# Swapping residues in a nanobody against PqqD

The surface this nanobody covered on PqqD, the pyrroloquinoline quinone biosynthesis peptide chaperone from Burkholderiales, was mostly helical, with adjoining loops and a strand edge. It mixed hydrophobic side chains with acidic and other polar ones. Every structure and every verdict on binding here came from computation, not from experiment.

Target sequence: MNTALPLLSEHLRMRYEPAHAVWMLFLPDGVMKLNDSAAEIIRRCDGRHTVQAIVNELEELFETSGIATQVQTLIDEGTRRGWLV

Starting nanobody: EVQLVESGGGLVQPGGSLTLSCAASGFTFALRIVAWYRQAPGKKRELVAGITSLKRPNYMDSVKGRFTISRDNAKNSVYLQMNSLRAEDTAVYYCATIDDILIFTEPSESDYDLWGQGTLVTVSS

Computed backbone of the complex, before any changes:
């Protein structure tokens, strides 16, 4: 499994739900609401961002630094669940 | 050391205001959902307000319009502005947090893994 350019599995879809201001993850067996950090990380898993590029963008968005380990942890867990490739 | 420290509790008359603060040390709030819970004597602990990593608040019905939750990532702090206080708001108020990454979704009370010691708010004449 290649995590250098993480990619949301082709069997899953993300959709924004404007009525509740939330991102939804559509799985083969259900739908789940994503929290804000998970949504921002996963929506950047498009096969075109390195993990470092995702970190750089999110450090700006969340006005913080030092989140590389947290971003990698989420990507690792998404990969383990089969959500990311 | 990782910890949350609440402050700002005290005695206030009905109709009064208090601002609670929750400061994190040893970690950043940046990718975390933060919530205020409260527990009155003999009652179950209940969610008062939460705020997402992108500053989206939610409130229990009885405090909507009276309480405001906010966060300041640069100061690594979360605040609860409590206005129009009532006797039923008397409780110990707890700050709690969890990494968004650990749960992927909206948290329930049992998902929160780091809690402060609490700050007492007493609303009495």
């Amino acid at each position: 499994m290649n995590t250098a350019l993480p990619l949301l599995s082709e069997h899953l879809r993300m959709r924004y739900e404007p009525a509740h201001a939330v991102w939804m993850l559509f799985l083969p067996d259900g739908v789940m609401k994503l929290n804000d950090s998970a949504a921002e990380i996963i929506r950047r898993c498009d096969g075109r961002h390195t993990v470092q590029a995702i970190v750089n963008e999110l450090e700006e968005l969340f006005e913080t630094s030092g989140i590389a380990t947290q971003v990698q942890t989420l990507i690792d867990e998404g990969t383990r669940r089969g959500w990311l490739v | 050391e990782v910890q949350l420290v609440e402050s700002g509790g005290g005695l206030v008359q009905p109709g009064g205001s208090l601002t609670l603060s929750c400061a994190a040390s040893g970690f950043t709030f940046a990718l975390r959902i933060v919530a205020w819970y409260r527990q009155a004597p003999g009652k179950k602990r209940e969610l008062v307000a939460g705020i997402t990593s992108l500053k989206r608040p939610n409130y229990m019905d009885s405090v909507k319009g009276r309480f405001t939750i906010s966060r300041d990532n640069a100061k690594n702090s979360v605040y609860l502005q409590m206005n129009s206080l009532r006797a039923e708001d008397t409780a110990v108020y707890y700050c709690a947090t969890i990494d968004d990454i650990l749960i992927f979704t909206e948290p329930s009370e049992s998902d929160y893994d780091l809690w402060g010691q609490g700050t007492l708010v007493t609303v009495s004449s």

Numbering runs sequentially along each chain, not by an antibody scheme. At the start, the nanobody's CDR1 rested L31 against target S37, F62, I67 and Q70, while CDR2 gathered around target D36 and F62. In CDR3, F104 hydrogen-bonded through its backbone to target N35 and lay against target I42, L74, E77, R81 and W83. Each step made its swaps in the running best nanobody and was compared with it.

## Step 1: L102->P

The CDR3 swap L102->P gave a predicted loss. Leucine had made no steady contact, whereas proline leaned on target E77. Nearby, binder I103 gained a backbone hydrogen bond to target N35 while F104 lost one. Proline restricts the backbone, so it may have shifted the loop unfavorably in this setting. The starting design stayed the running best.

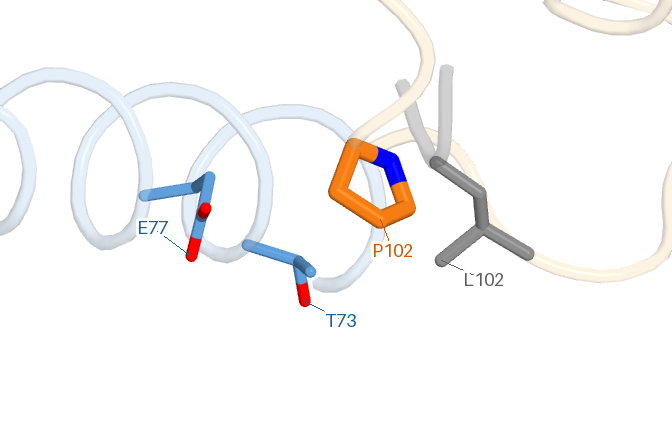
L102->P beside target T73 and E77, with the old side chain gray, the new one orange and target residues blue. In every panel, a dashed line is a polar contact in that particular model; the discussion ignores those that don't recur across predictions.

## Step 2: T28->H + S53->V + F104->V

With T28->H + S53->V + F104->V, the design scored below the running best and was dropped. Position 28 in CDR1 remained peripheral. In CDR2, valine lacked the hydroxyl of S53 and lost its hydrogen bond to target S37. V104 only grazed target N35, giving up phenylalanine's packing and backbone bonds. Either loss could have mattered, but the swaps were not tested separately.

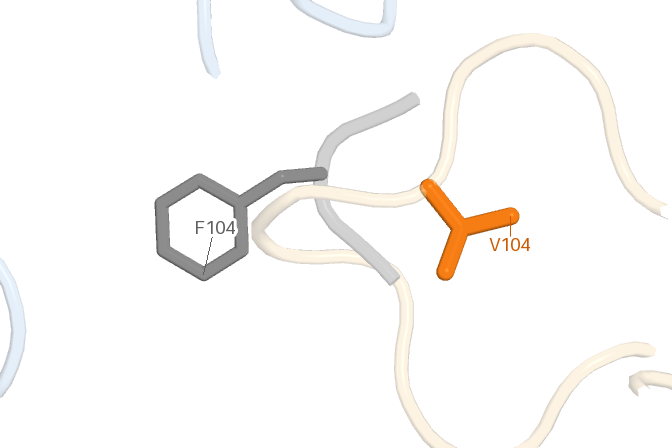
F104->V, with the old binder laid onto the new pose and no target residue close enough to draw.

## Step 3: I103->R + F104->K + T105->G

Rewriting CDR3 with I103->R + F104->K + T105->G left the prediction about level. K104 met only target M32, while R103 and G105 brushed the same strand. Binder L102 picked up target L74, and the hydrogen bonds to target N35 and S37 were rearranged. These shifts may have offset the missing aromatic ring. None of the swaps was kept.

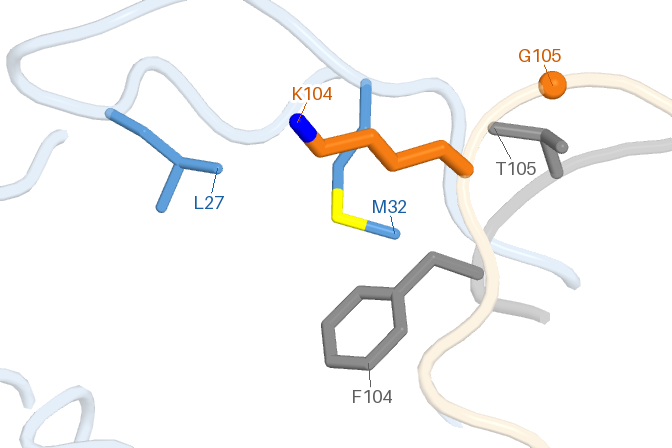
F104->K + T105->G near target L27 and M32, with the old binder laid onto the new pose.

## Step 4: A30->V + F104->L + E106->D

A30->V + F104->L + E106->D roughly tied with the running best and did not replace it. V30 in CDR1 touched target T64, as alanine had. L104 held the backbone pairing with target N35 but packed only against target W83, and D106 lost a marginal contact with target K33. In this combination, a smaller hydrophobic residue at 104 appeared adequate.

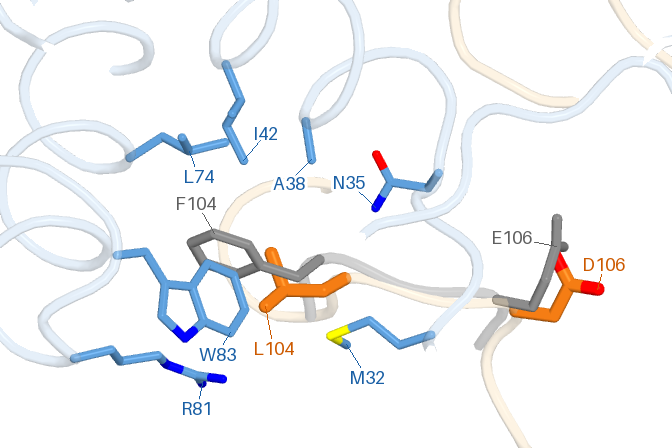
F104->L + E106->D with target M32, N35, A38, I42, L74, R81 and W83.

## Step 5: R56->G + D100->K + I101->F

The model saw little difference after R56->G + D100->K + I101->F. Glycine removed CDR2's salt bridge to target D36 and its hydrogen bond to target A21. In CDR3, K100 lost aspartate's bonds to target N35 and S37, while F101 reached target S37, I41 and I67 in place of T73 and L74. New hydrophobic packing may have balanced the polar losses. The running best stood.

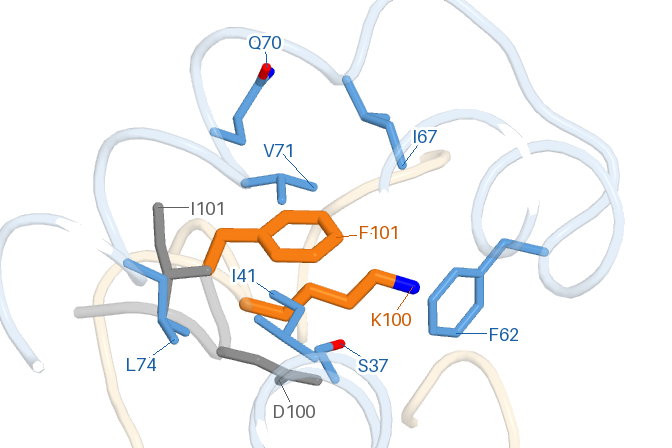
I101->F + D100->K among target S37, I41, F62, I67, Q70, V71 and L74.

## Step 6: A30->L

A30->L made the nanobody less likely to bind, by the model, and was discarded. Alanine had sat against target T64, but the variant could not be placed reliably, so its contacts were unknown. Since valine had been tolerated in step 4, leucine's longer side chain may have exceeded the available room.

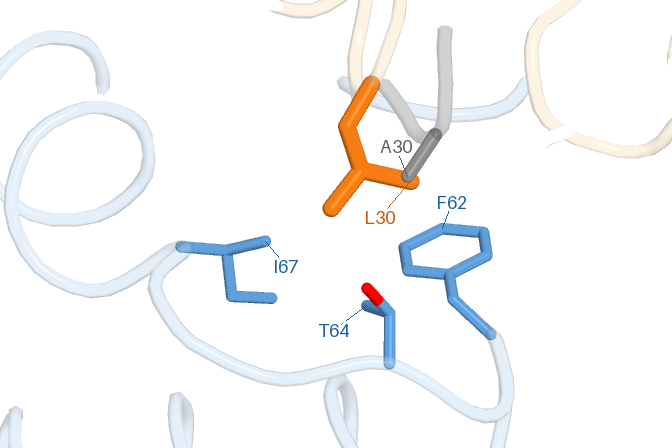
A30->L near target F62, T64 and I67.

## Step 7: L54->D + K55->R

A large predicted loss followed L54->D + K55->R in CDR2. L54 had nestled among target D36, E40, L61 and F62, while K55 only skimmed target E63. The variant had no trustworthy pose. Aspartate plausibly removed hydrophobic packing and put negative charge beside acidic residues, although arginine's share was not isolated. Both swaps were dropped.

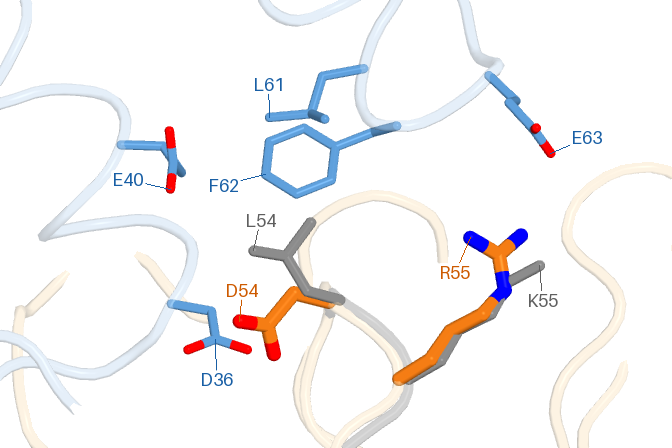
L54->D + K55->R laid onto the earlier design's pose, beside target D36, E40, L61, F62 and E63.

## Step 8: L54->F

L54->F scored below the running best and was not kept. Its placement was uncertain, leaving nothing to compare with leucine's contacts. Phenylalanine is also hydrophobic, so the result suggested that shape mattered beside target L61 and F62, where a rigid ring may have fitted less well.

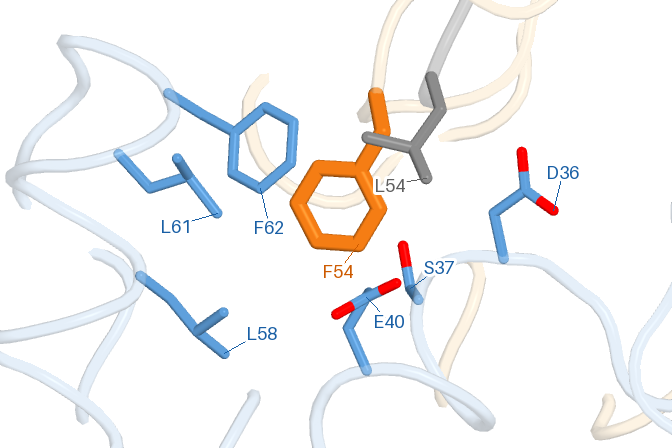
L54->F with target D36, S37, E40, L58, L61 and F62.

## Step 9: F104->Y

F104->Y brought neither a predicted gain nor a loss. Tyrosine lay against target L34, without phenylalanine's former packing or bonds to target N35. Meanwhile, binder L31 gained a backbone hydrogen bond to target S37, and binder L102 met target E77. As in step 3, the interface seemed able to compensate. The starting design remained the running best.

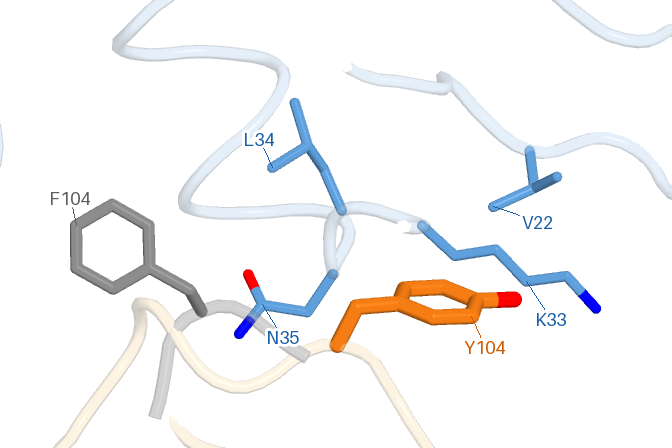
F104->Y near target V22, K33, L34 and N35, with the old binder laid onto the new pose.

## Step 10: A30->G + S53->A + L102->P

A30->G + S53->A + L102->P produced a large predicted gain and became the running best. G30 made only glancing contacts, but its neighbor L31 gained backbone hydrogen bonds to target S37 and Q70. A53 kept target F62 while losing serine's bond to target S37. P102 settled against target T73, L74 and E77, where leucine had made no lasting contact.

Smaller side chains may have let CDR1 and CDR2 sit closer, giving proline a better seat on the helix. No single swap could be credited, and proline alone had scored below the start, so its effect evidently depended on context or was outweighed.

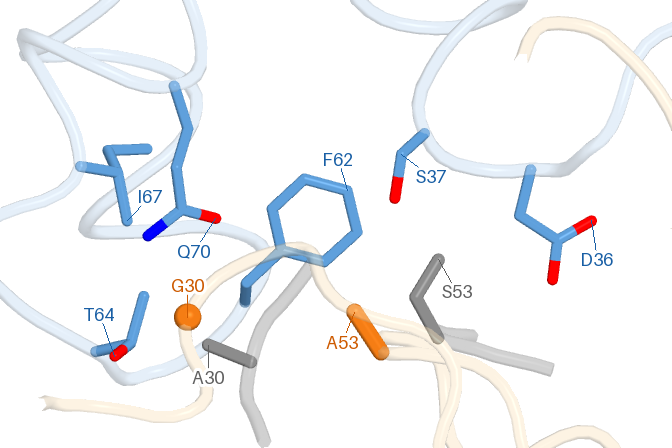
S53->A + A30->G with target D36, S37, F62, T64, I67 and Q70.

## Step 11: N58->D

The prediction hardly moved with N58->D, which was not retained. Neither residue at this CDR2 position made steady contact, so the added charge probably had little to act on. Elsewhere, binder F104 lost a contact with target A38.

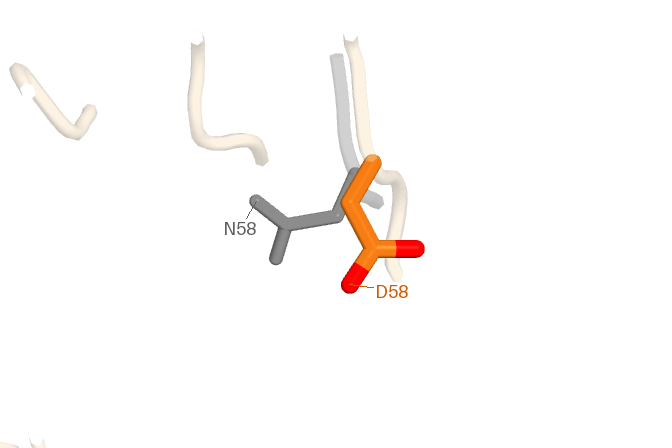
N58->D, with no target residue near enough to draw.

## Step 12: I33->P

I33->P in CDR1 scored above the running best and was carried forward. Isoleucine had touched target N35, whereas proline had no steady partner, so the contacts did not explain the gain. Stiffening of the loop was one possibility.

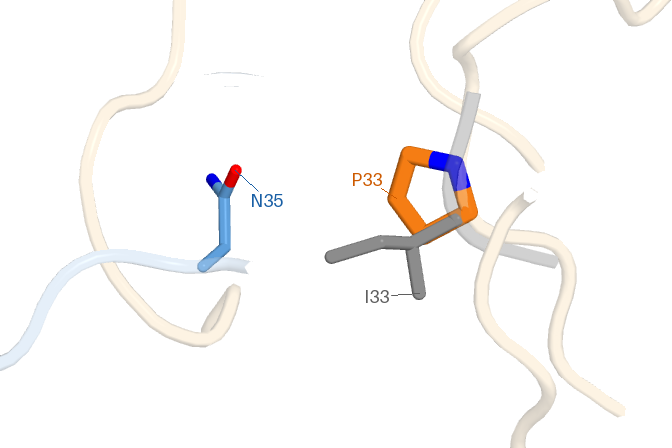
I33->P near target N35.

## Step 13: P102->T

After P102->T, the design was about as likely to bind, by the model. Threonine kept target T73 and E77 but lost L74. Binder I101 gained target T73, while binder R32 lost target Q70. Another compact side chain could apparently serve here, but proline stayed.

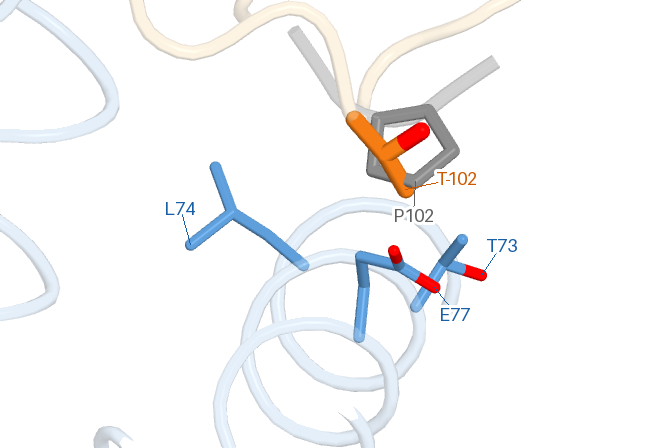
P102->T against target T73, L74 and E77.

## Step 14: G30->T

G30->T led to a predicted loss, so glycine was retained. Threonine had more contact than glycine, pressing against target F62, T64 and I67 and hydrogen-bonding to T64. Binder L54 gained a backbone bond to target D36, while T52 lost its packing there. Added contact was no guarantee of a gain, perhaps because threonine disturbed a close fit that glycine allowed.

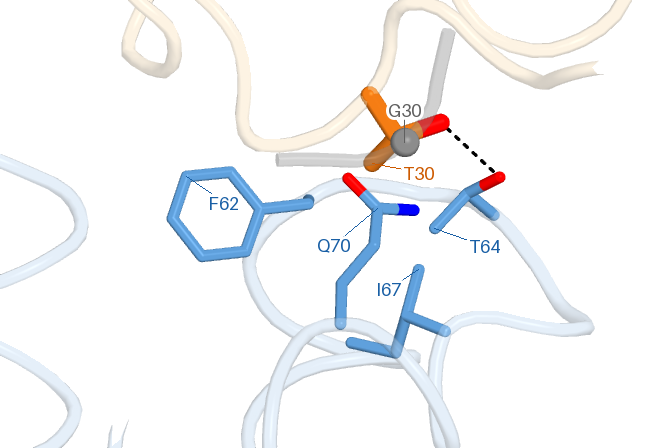
G30->T beside target F62, T64, I67 and Q70.

## Step 15: F29->L + T52->N

F29->L + T52->N made the design more likely to bind, by the model, and both swaps joined the running best. L29 in CDR1 only brushed target Q70, as phenylalanine had. N52 in CDR2 kept a hydrogen bond to target D36 without threonine's packing. The contacts offered no clear explanation, and neither swap was tested alone.

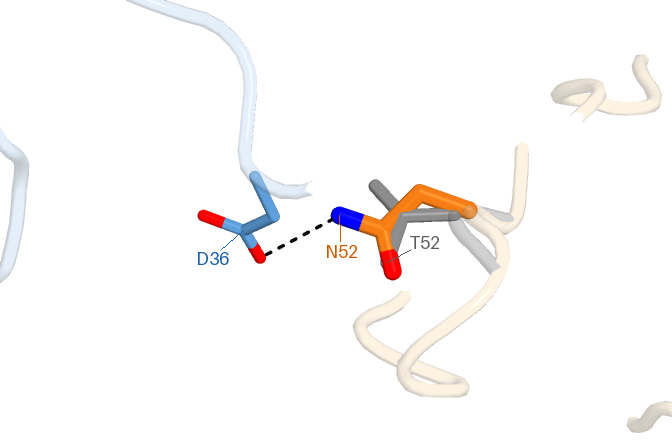
T52->N beside target D36.

## Step 16: T28->N + P102->I + T105->E

T28->N + P102->I + T105->E scored below the running best and was set aside. N28 traded a backbone hydrogen bond to target Q70 for a bond to the backbone of target S65, and binder R32 also lost Q70. I102 lost target L74, while E105 preserved threonine's contacts with target M32 and N35. The losses at 32 and 102 had been tolerated in step 13, so the cause may have lain in the changed bond, isoleucine's bulk or the new charge.

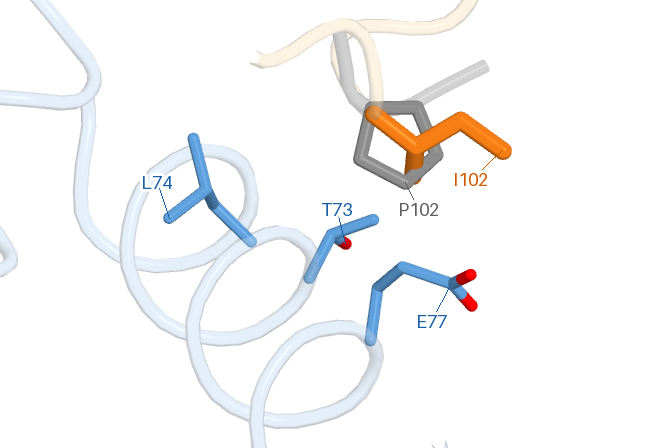
P102->I against target T73, L74 and E77.

## The final design

The overall best came from step 15 and carried F29->L + A30->G + I33->P + T52->N + S53->A + L102->P. It scored far above the start, with a confidently predicted interface.

Final nanobody: EVQLVESGGGLVQPGGSLTLSCAASGFTLGLRPVAWYRQAPGKKRELVAGINALKRPNYMDSVKGRFTISRDNAKNSVYLQMNSLRAEDTAVYYCATIDDIPIFTEPSESDYDLWGQGTLVTVSS

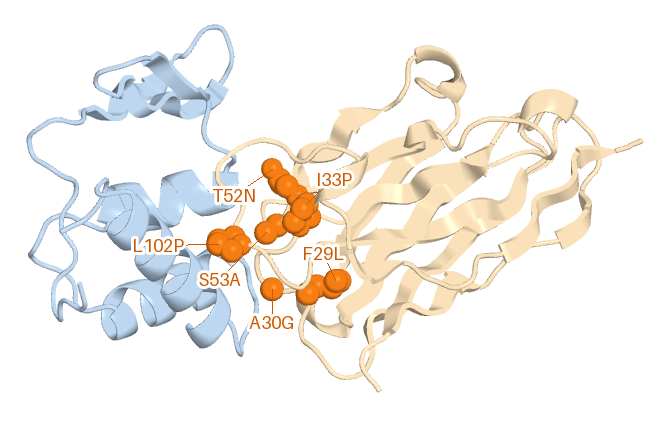
The whole final complex, with the target pale blue, the binder pale orange and side chains that differ from the start as orange spheres.

## What PqqD wants from a binder

Around target F62, the predictions favored leucines at binder positions 31 and 54, next to small residues: glycine at 30 and alanine at 53. Target S37 and Q70 took hydrogen bonds from the CDR1 backbone. The acidic residues had polar partners, with binder N52 and R56 at target D36, and binder K55 at target E63. Proline at 33 was favored without any steady contact.

In CDR3, the favored design set a compact residue at 102, proline or equally threonine, against target T73 and E77. Binder residues 103 to 105 offered backbone bonds to target N35. F104 covered the patch around target L74 and W83, although several designs that replaced it held level.

The predictions argued against leucine or threonine at 30, phenylalanine at 54 and, most strongly, aspartate at 54 paired with arginine at 55. They favored proline at 102 only in the company of the small residues at 30 and 53.